# Minibinder replacements against an Acetobacteraceae DUF4160 domain-containing protein

The target is a DUF4160 domain-containing protein from Acetobacteraceae, or possibly one domain of it.

Target sequence: MPVVMRIAGCRVVIFTNDHRPPHVHIIGSDGQVVVSIEDDPRILRIEGFSDREALKLAKEVGANADTLLKEWEVIHGKK

Starting binder sequence: MREELRERVKNQILNHILFFQFNGEKGAELFVEMIKSMSPEERRIFKEVVRDGGLEDEVEEMFEAYRKAKNQ

Predicted complex (target, then binder):
């Protein structure tokens, strides 16, 4: 599982066996937040995080969406 | 069950706040349109979710942006 970024003590991961649309998993000790990153960011799933924590993490992922989309393409679209 | 509706309403709230972060006035407009489309039950759940998640400031910010845009 490629870790493509770290934010707020969590790992941002792009799974190699996932399908479109582009999304990332923000993985912490207590769970995960799944965020789609094509176009505007959207929270798809929250497990183990409070609403405020998930929102904060999703905002940081959204702020890095261009970089994360490039990494998605490296993993899924160019290979 | 109301639990599934609550999860959908929560997802809508969080994602409108997120969209507003990156789209400003347009996000505020879409947020208000979402509110206008809610059933009475959805509005009650909206208020509960906002209170329980401590999202009052984020919601008020969107309403304020909407009101400011109307005055232009």
């Amino acid at each position: 599982m490629p870790v493509v970024m770290r934010i707020a003590g969590c790992r941002v991961v792009i799974f190699t066996n996932d399908h479109r649309p582009p999304h990332v998993h923000i993985i912490g000790s207590d769970g995960q937040v799944v965020v789609s990153i094509e176009d505007d960011p959207r929270i798809l799933r929250i497990e183990g995080f409070s609403d405020r924590e998930a929102l904060k993490l999703a905002k940081e992922v959204g702020a890095n969406a261009d970089t994360l989309l490039k990494e998605w393409e490296v993993i899924h679209g160019k290979k | 069950m109301r639990e599934e509706l609550r999860e959908r309403v929560k997802n809508q709230i969080l994602n409108h706040i997120l969209f507003f972060q990156f789209n400003g006035e347009k996000g505020a407009e879409l947020f208000v349109e979402m509110i206008k489309s809610m059933s009475p039950e959805e509005r009650r759940i909206f208020k509960e979710v906002v209170r329980d998640g401590g999202l009052e400031d984020e919601v008020e910010e969107m309403f304020e942006a909407y009101r400011k845009a109307k005055n232009q």

All structures and outcomes here are computed predictions, and none has been checked by experiment.

## Step 1: p.Asn15Asp and p.Phe19Trp

Together, p.Asn15Asp and p.Phe19Trp in binder helix 1 are predicted to destabilize the complex greatly relative to the starting design. Binder Asn15 lies against target Arg42 and Ile43 and hydrogen-bonds to the Ile43 backbone, whereas aspartate only grazes them. Binder Trp19 meets target Asp40, as the phenylalanine does. Aspartate lacks the amide donor of asparagine, which may explain the lost bond, but neither replacement is tested alone. The starting sequence remains the working design.

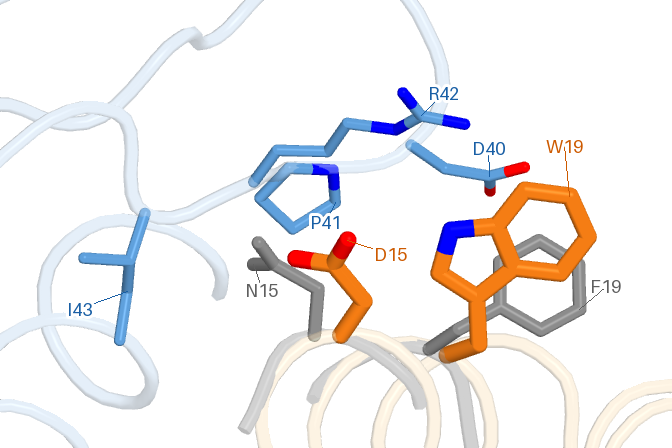
Binder p.Asn15Asp and p.Phe19Trp, with old side chains in gray, new ones in orange, and target Asp40, Pro41, Arg42 and Ile43 in blue. Each close-up shows one of several predicted models, with close polar atoms joined by dashes; the discussion ignores those that don't recur across predictions.

## Step 2: p.Lys10Asn and p.Leu14Phe

With p.Lys10Asn and p.Leu14Phe in helix 1, predicted affinity decreases sharply. In the working design both residues rest against target Asp51, and binder Lys10 forms a salt bridge with it. The variant cannot be placed reliably on the target, so its contacts are unknown. The lost charge, the bulkier ring or both could be responsible, and the pair is dropped.

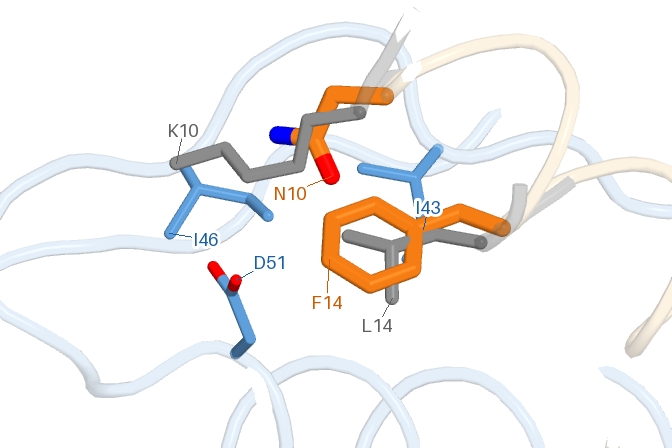
Binder p.Lys10Asn and p.Leu14Phe with target Ile43, Ile46 and Asp51.

## Step 3: p.Asn23Lys

The replacement p.Asn23Lys, in the loop after helix 1, is inferior by the score. A hydrogen bond from binder Asn23 to target Asp40 becomes a salt bridge. That looks attractive, but the charge pair may not repay the cost of desolvating and ordering a long, flexible lysine. Asparagine stays.

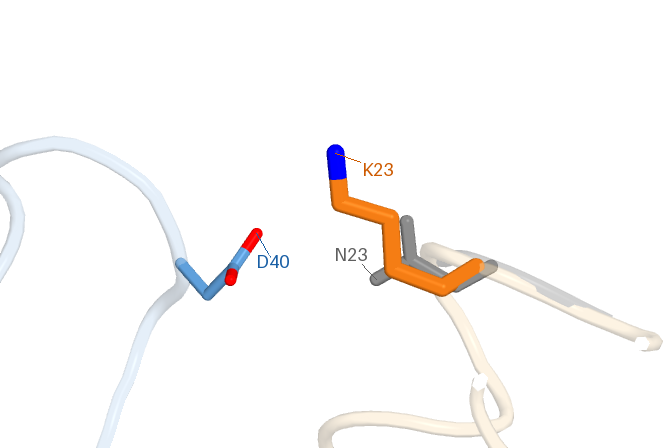
Binder p.Asn23Lys beside target Asp40.

## Step 4: p.Lys10Asp and p.Phe19Lys

Combining p.Lys10Asp and p.Phe19Lys in helix 1 leaves predicted affinity about the same. Binder position 10 trades its salt bridge to target Asp51 for a close approach of two negative charges, while binder Lys19 stays against target Asp40 and gains a salt bridge there.

Nearby packing also shifts. Binder Leu14 and Leu18 reach target Leu55, Leu18 exchanges target Pro41 and Arg42 for Ile43, and binder Phe22 leaves target Ala63. Gains and losses may cancel, or neither salt bridge may matter much. The pair is not kept.

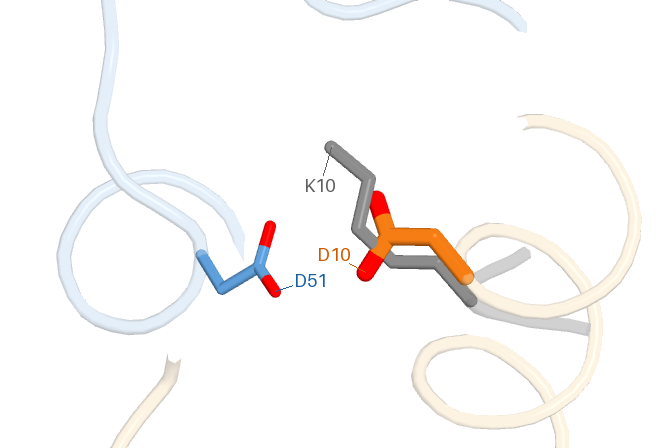
Binder p.Lys10Asp beside target Asp51.

## Step 5: p.Leu18Glu and p.Phe22Gln

A variant carrying p.Leu18Glu and p.Phe22Gln in helix 1 is far inferior by the score and is discarded. In the working design, Leu18 nestles among target Pro41, Arg42, Ala58 and Lys59, and binder Phe22 covers target Pro41, Lys59, Gly62 and Ala63. No dependable binding arrangement emerges for the variant. Polar side chains probably suit this largely hydrocarbon surface poorly, although the two effects cannot be separated.

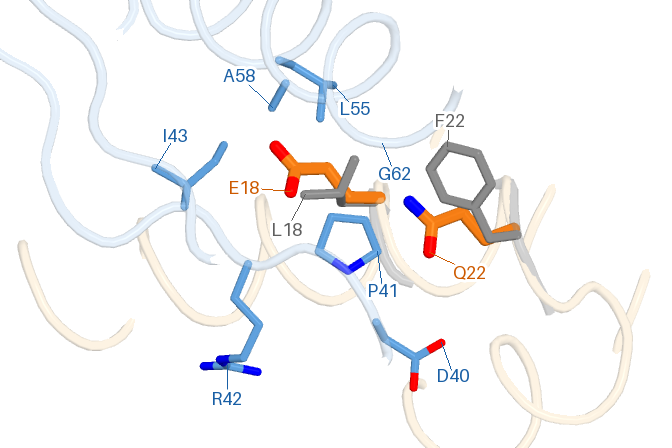
Binder p.Leu18Glu and p.Phe22Gln, overlaid on the working design's pose, with target Asp40, Pro41, Arg42, Ile43, Leu55, Ala58 and Gly62.

## Step 6: p.Leu55Asp

In binder helix 4, p.Leu55Asp is predicted to destabilize the complex. The binder's leucine only brushes target Arg52 and the target's own Leu55, while the aspartate forms a salt bridge with Arg52. The new contact does not explain the decline. Leucine may support the binder's fold, since it favors helices and hydrophobic packing more than aspartate does. The working design keeps it.

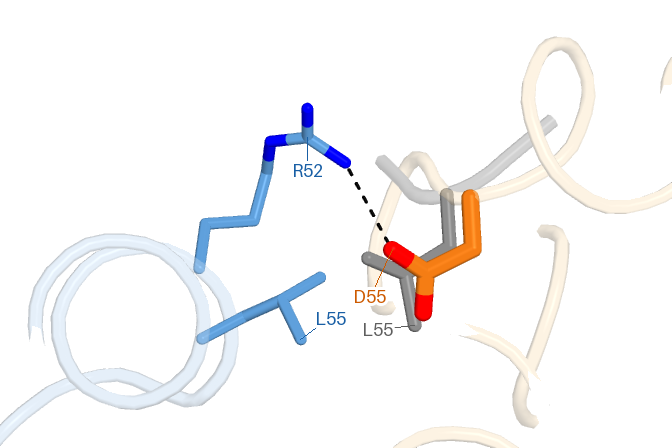
Binder p.Leu55Asp with target Arg52 and target Leu55.

## Step 7: p.Leu18Tyr

Predicted affinity decreases with p.Leu18Tyr in helix 1. The tyrosine keeps target Pro41, Arg42 and Ala58, loses Lys59, adds Val35 and Ile43, and hydrogen-bonds to the backbone of target Ser36.

Its neighbors change partners. Binder Asn15 loses its packing against target Ile43, binder Phe19 moves from target Asp40 to Pro41, binder Phe22 exchanges target Lys59 for Ala65, and binder Glu58 gains a salt bridge to target Lys59. The larger ring seems to win its contacts by disturbing the fit of the surrounding helix, and it is not adopted.

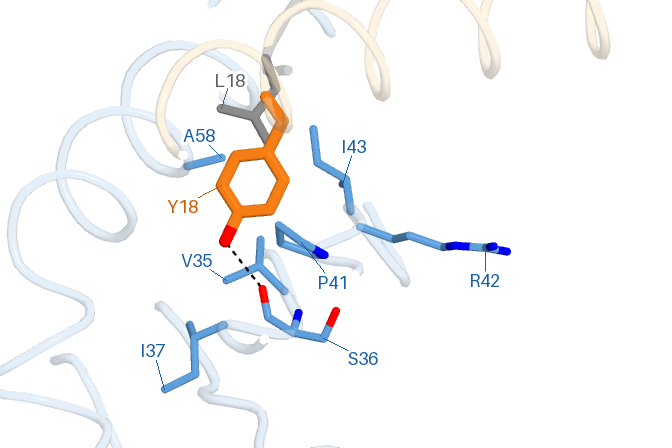
Binder p.Leu18Tyr among target Val35, Ser36, Ile37, Pro41, Arg42, Ile43 and Ala58.

## Step 8: p.Glu58Tyr

In binder helix 4, p.Glu58Tyr is predicted to stabilize the complex. The glutamate offers a salt bridge to target Arg52, whereas the tyrosine lies against both Arg52 and Leu55 of the target. Binder Asp57 takes over the salt bridge, and binder Leu14 gains contact with target Leu55. The likely benefit is that a ring covers nonpolar surface while the arginine still has an acidic partner. This variant becomes the working design.

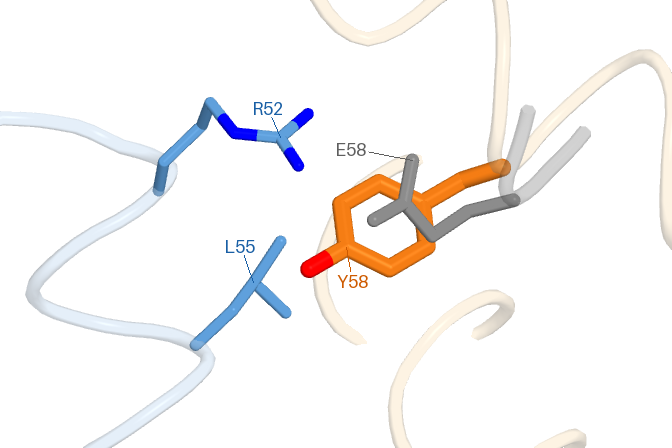
Binder p.Glu58Tyr with target Arg52 and Leu55.

## Step 9: p.Phe63Leu

Adding p.Phe63Leu to helix 4 of the new working design makes no appreciable difference to predicted affinity. Neither side chain has a lasting contact with the target, and the binder apparently accepts either hydrophobic residue here. Phenylalanine is retained.

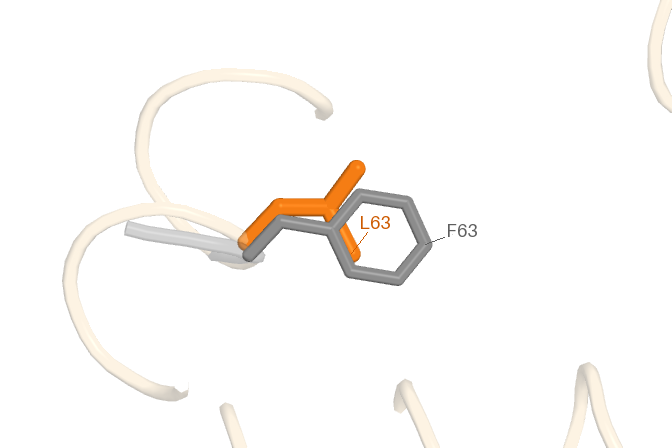
Binder p.Phe63Leu, with no target residue near enough to draw.

## Step 10: p.Lys10Arg and p.Gln12Leu

The helix 1 pair p.Lys10Arg and p.Gln12Leu is about level with the working design by the score. Arginine preserves the salt bridge to target Asp51, though without the lysine's packing, and binder position 12 engages the target in neither form. The hydrogen bond from binder Asn11 to the target Ile43 backbone disappears at no evident net cost. Neither replacement is carried forward.

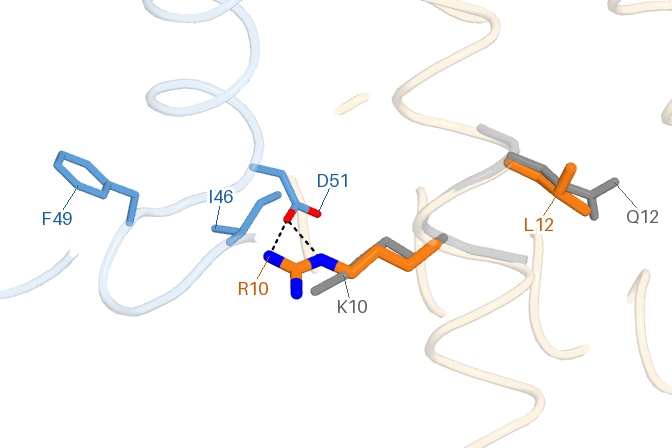
Binder p.Lys10Arg and p.Gln12Leu with target Ile46, Phe49 and Asp51.

## Step 11: p.Gly53Trp

With p.Gly53Trp in helix 3, predicted affinity decreases greatly. Binder Gly53 skims target Asp51 and Arg52. Tryptophan, for all its size, manages only a glancing contact with Asp51, and binder Asn11 loses its bond to target Ile43. Step 10 tolerates that same loss, so a likelier cause is that the bulky ring fits poorly where this helix ends next to the target. Glycine stays.

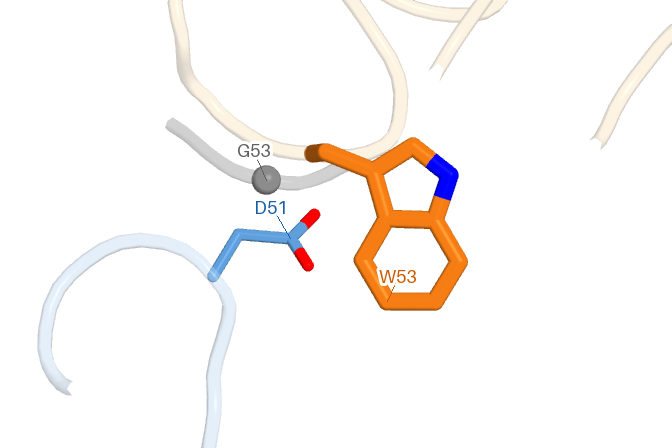
Binder p.Gly53Trp beside target Asp51.

## Step 12: p.Asp52Glu

The helix 3 replacement p.Asp52Glu is predicted to leave the stability of the complex essentially unchanged. It lengthens the side chain by one methylene and preserves the charge, at a binder position where neither residue holds a contact with the target. It is not taken up.

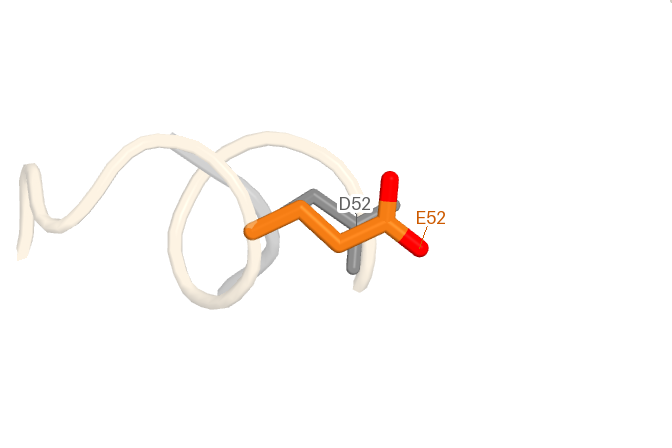
Binder p.Asp52Glu, with no target residue within drawing range.

## Step 13: p.Gly53Ser and p.Gly54Lys

Predicted affinity holds roughly steady with p.Gly53Ser in helix 3 and p.Gly54Lys in the following loop. Binder Ser53 touches target Asp51 and hydrogen-bonds to it, while binder Asn11 again loses its bond to target Ile43. Binder position 54 keeps its hydrogen bond to target Arg52, plausibly because that bond uses the binder's backbone and needs no particular side chain. Both glycines remain in the working design.

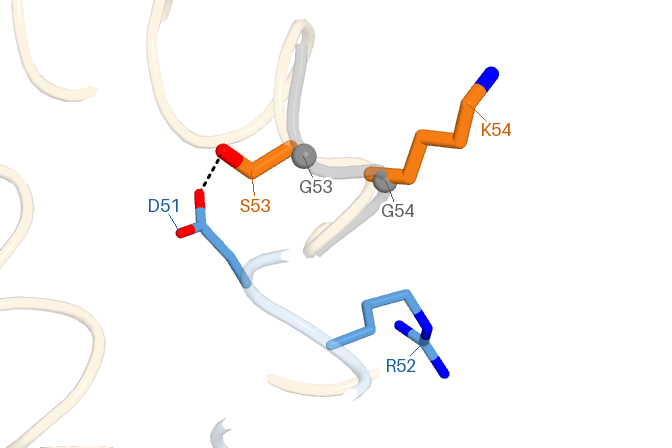
Binder p.Gly53Ser and p.Gly54Lys with target Asp51 and Arg52.

## Step 14: p.Phe22Trp and p.Gly53Tyr

Pairing p.Phe22Trp in helix 1 with p.Gly53Tyr in helix 3 is predicted to destabilize the complex severely. Binder Trp22 keeps target Pro41, Lys59 and Gly62 but exchanges Ala63 for Asp40. Binder Tyr53 hardly reaches target Asp51, and binder Tyr58 gains a hydrogen bond to target Arg52. The resemblance to step 11 casts suspicion on the large ring at position 53, although the tryptophan may contribute too. Both are set aside.

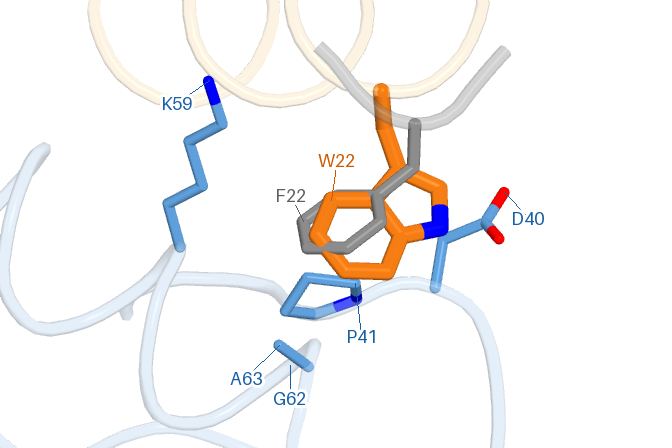
Binder p.Phe22Trp with target Asp40, Pro41, Lys59, Gly62 and Ala63.

## Step 15: p.Lys10Arg

On its own, p.Lys10Arg is neither clearly superior nor clearly inferior by the score. As in step 10, the salt bridge to target Asp51 persists, while the packing at that position and the bond from binder Asn11 to target Ile43 are lost. The two basic residues appear interchangeable here, and lysine is kept.

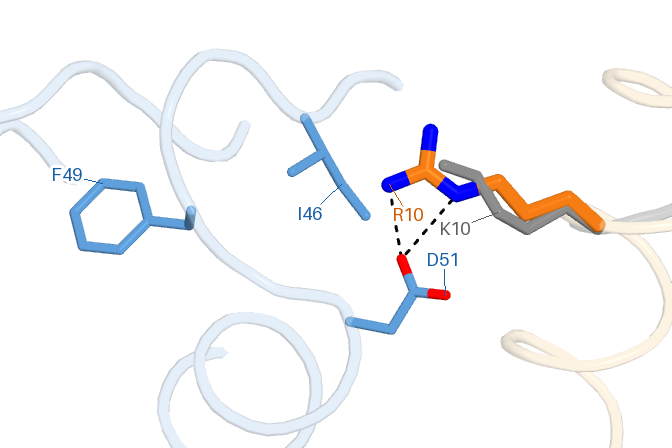
Binder p.Lys10Arg with target Ile46, Phe49 and Asp51.

## Step 16: p.Gly53Ser and p.Phe63Leu

Little changes in predicted affinity when p.Gly53Ser in helix 3 joins p.Phe63Leu in helix 4. The serine again sits against target Asp51 and hydrogen-bonds to it, and binder position 63 stays out of the interface. Because p.Phe63Leu is neutral alone, the small serine seems to be tolerated without adding a net benefit. The working design is unchanged.

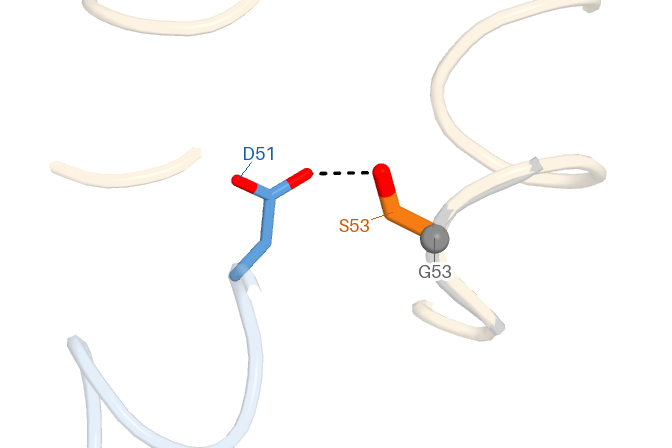
Binder p.Gly53Ser beside target Asp51.

## Step 17: p.Met1Ser and p.Gly24Pro

With p.Met1Ser at the binder's N-terminus and p.Gly24Pro at the start of helix 2, predicted affinity increases. Neither position has a persistent target contact before or after, and binder Asn23 loses its hydrogen bond to target Asp40, so the contacts do not explain the gain. Proline may stiffen the start of the helix, but neither replacement can be credited alone. The result also suggests that the decline in step 3 reflects the incoming lysine more than the lost hydrogen bond. Both replacements enter the working design.

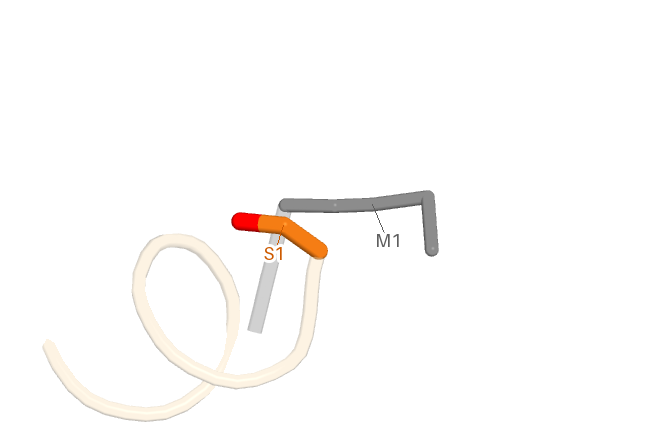
Binder p.Met1Ser, with no target residue close enough to show.

## The design with p.Met1Ser, p.Gly24Pro and p.Glu58Tyr

The best design overall carries p.Met1Ser, p.Gly24Pro and p.Glu58Tyr. It is far superior to the starting design by the score, and its interface is modelled with confidence.

Final binder sequence: SREELRERVKNQILNHILFFQFNPEKGAELFVEMIKSMSPEERRIFKEVVRDGGLEDYVEEMFEAYRKAKNQ

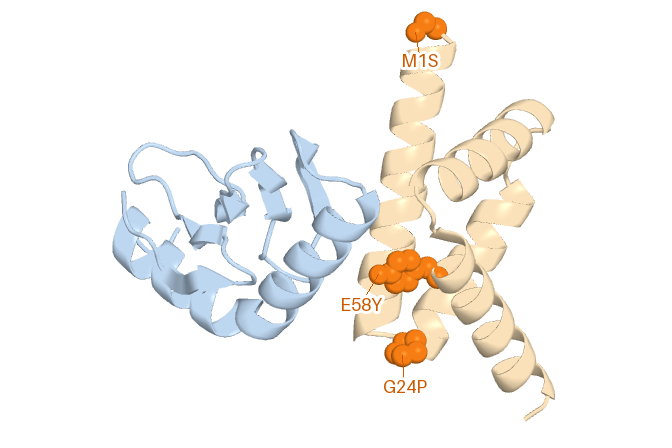
The whole final complex, with the target in pale blue, the binder in pale orange, and the side chains from p.Met1Ser, p.Gly24Pro and p.Glu58Tyr as orange spheres.

## What this target wants from a binder

The predictions favor a hydrophobic face on binder helix 1. Its Leu18 and Phe22 cover the patch around target Pro41, Ala58, Lys59 and Gly62, and its Leu14 and Ile17 meet target Leu55. At the edges, binder Phe19 and Gln21 lie against target Asp40 and Lys59, respectively. The neutral amides of binder Asn11 and Asn15 bond to the target Ile43 backbone, although the Asn11 bond appears dispensable. Lysine or arginine at binder position 10 pairs with target Asp51.

Around target Arg52, the favored arrangement is tyrosine at binder position 58, an acid at 57 and a backbone hydrogen bond from 54, with a small residue such as glycine or serine at 53. Outside the contact surface, binder Ser1 and Pro24 are favored as a pair.

The predictions disfavor a large aromatic ring at binder position 53, tyrosine at 18, lysine at 23 and aspartate at 55. They also disfavor the binder combinations of Glu18 with Gln22, Asp15 with Trp19, and Asn10 with Phe14. An added salt bridge or hydrogen bond is by itself a poor guide to predicted affinity here, and the models instead favor covering nonpolar target surface while preserving the fit of helix 1.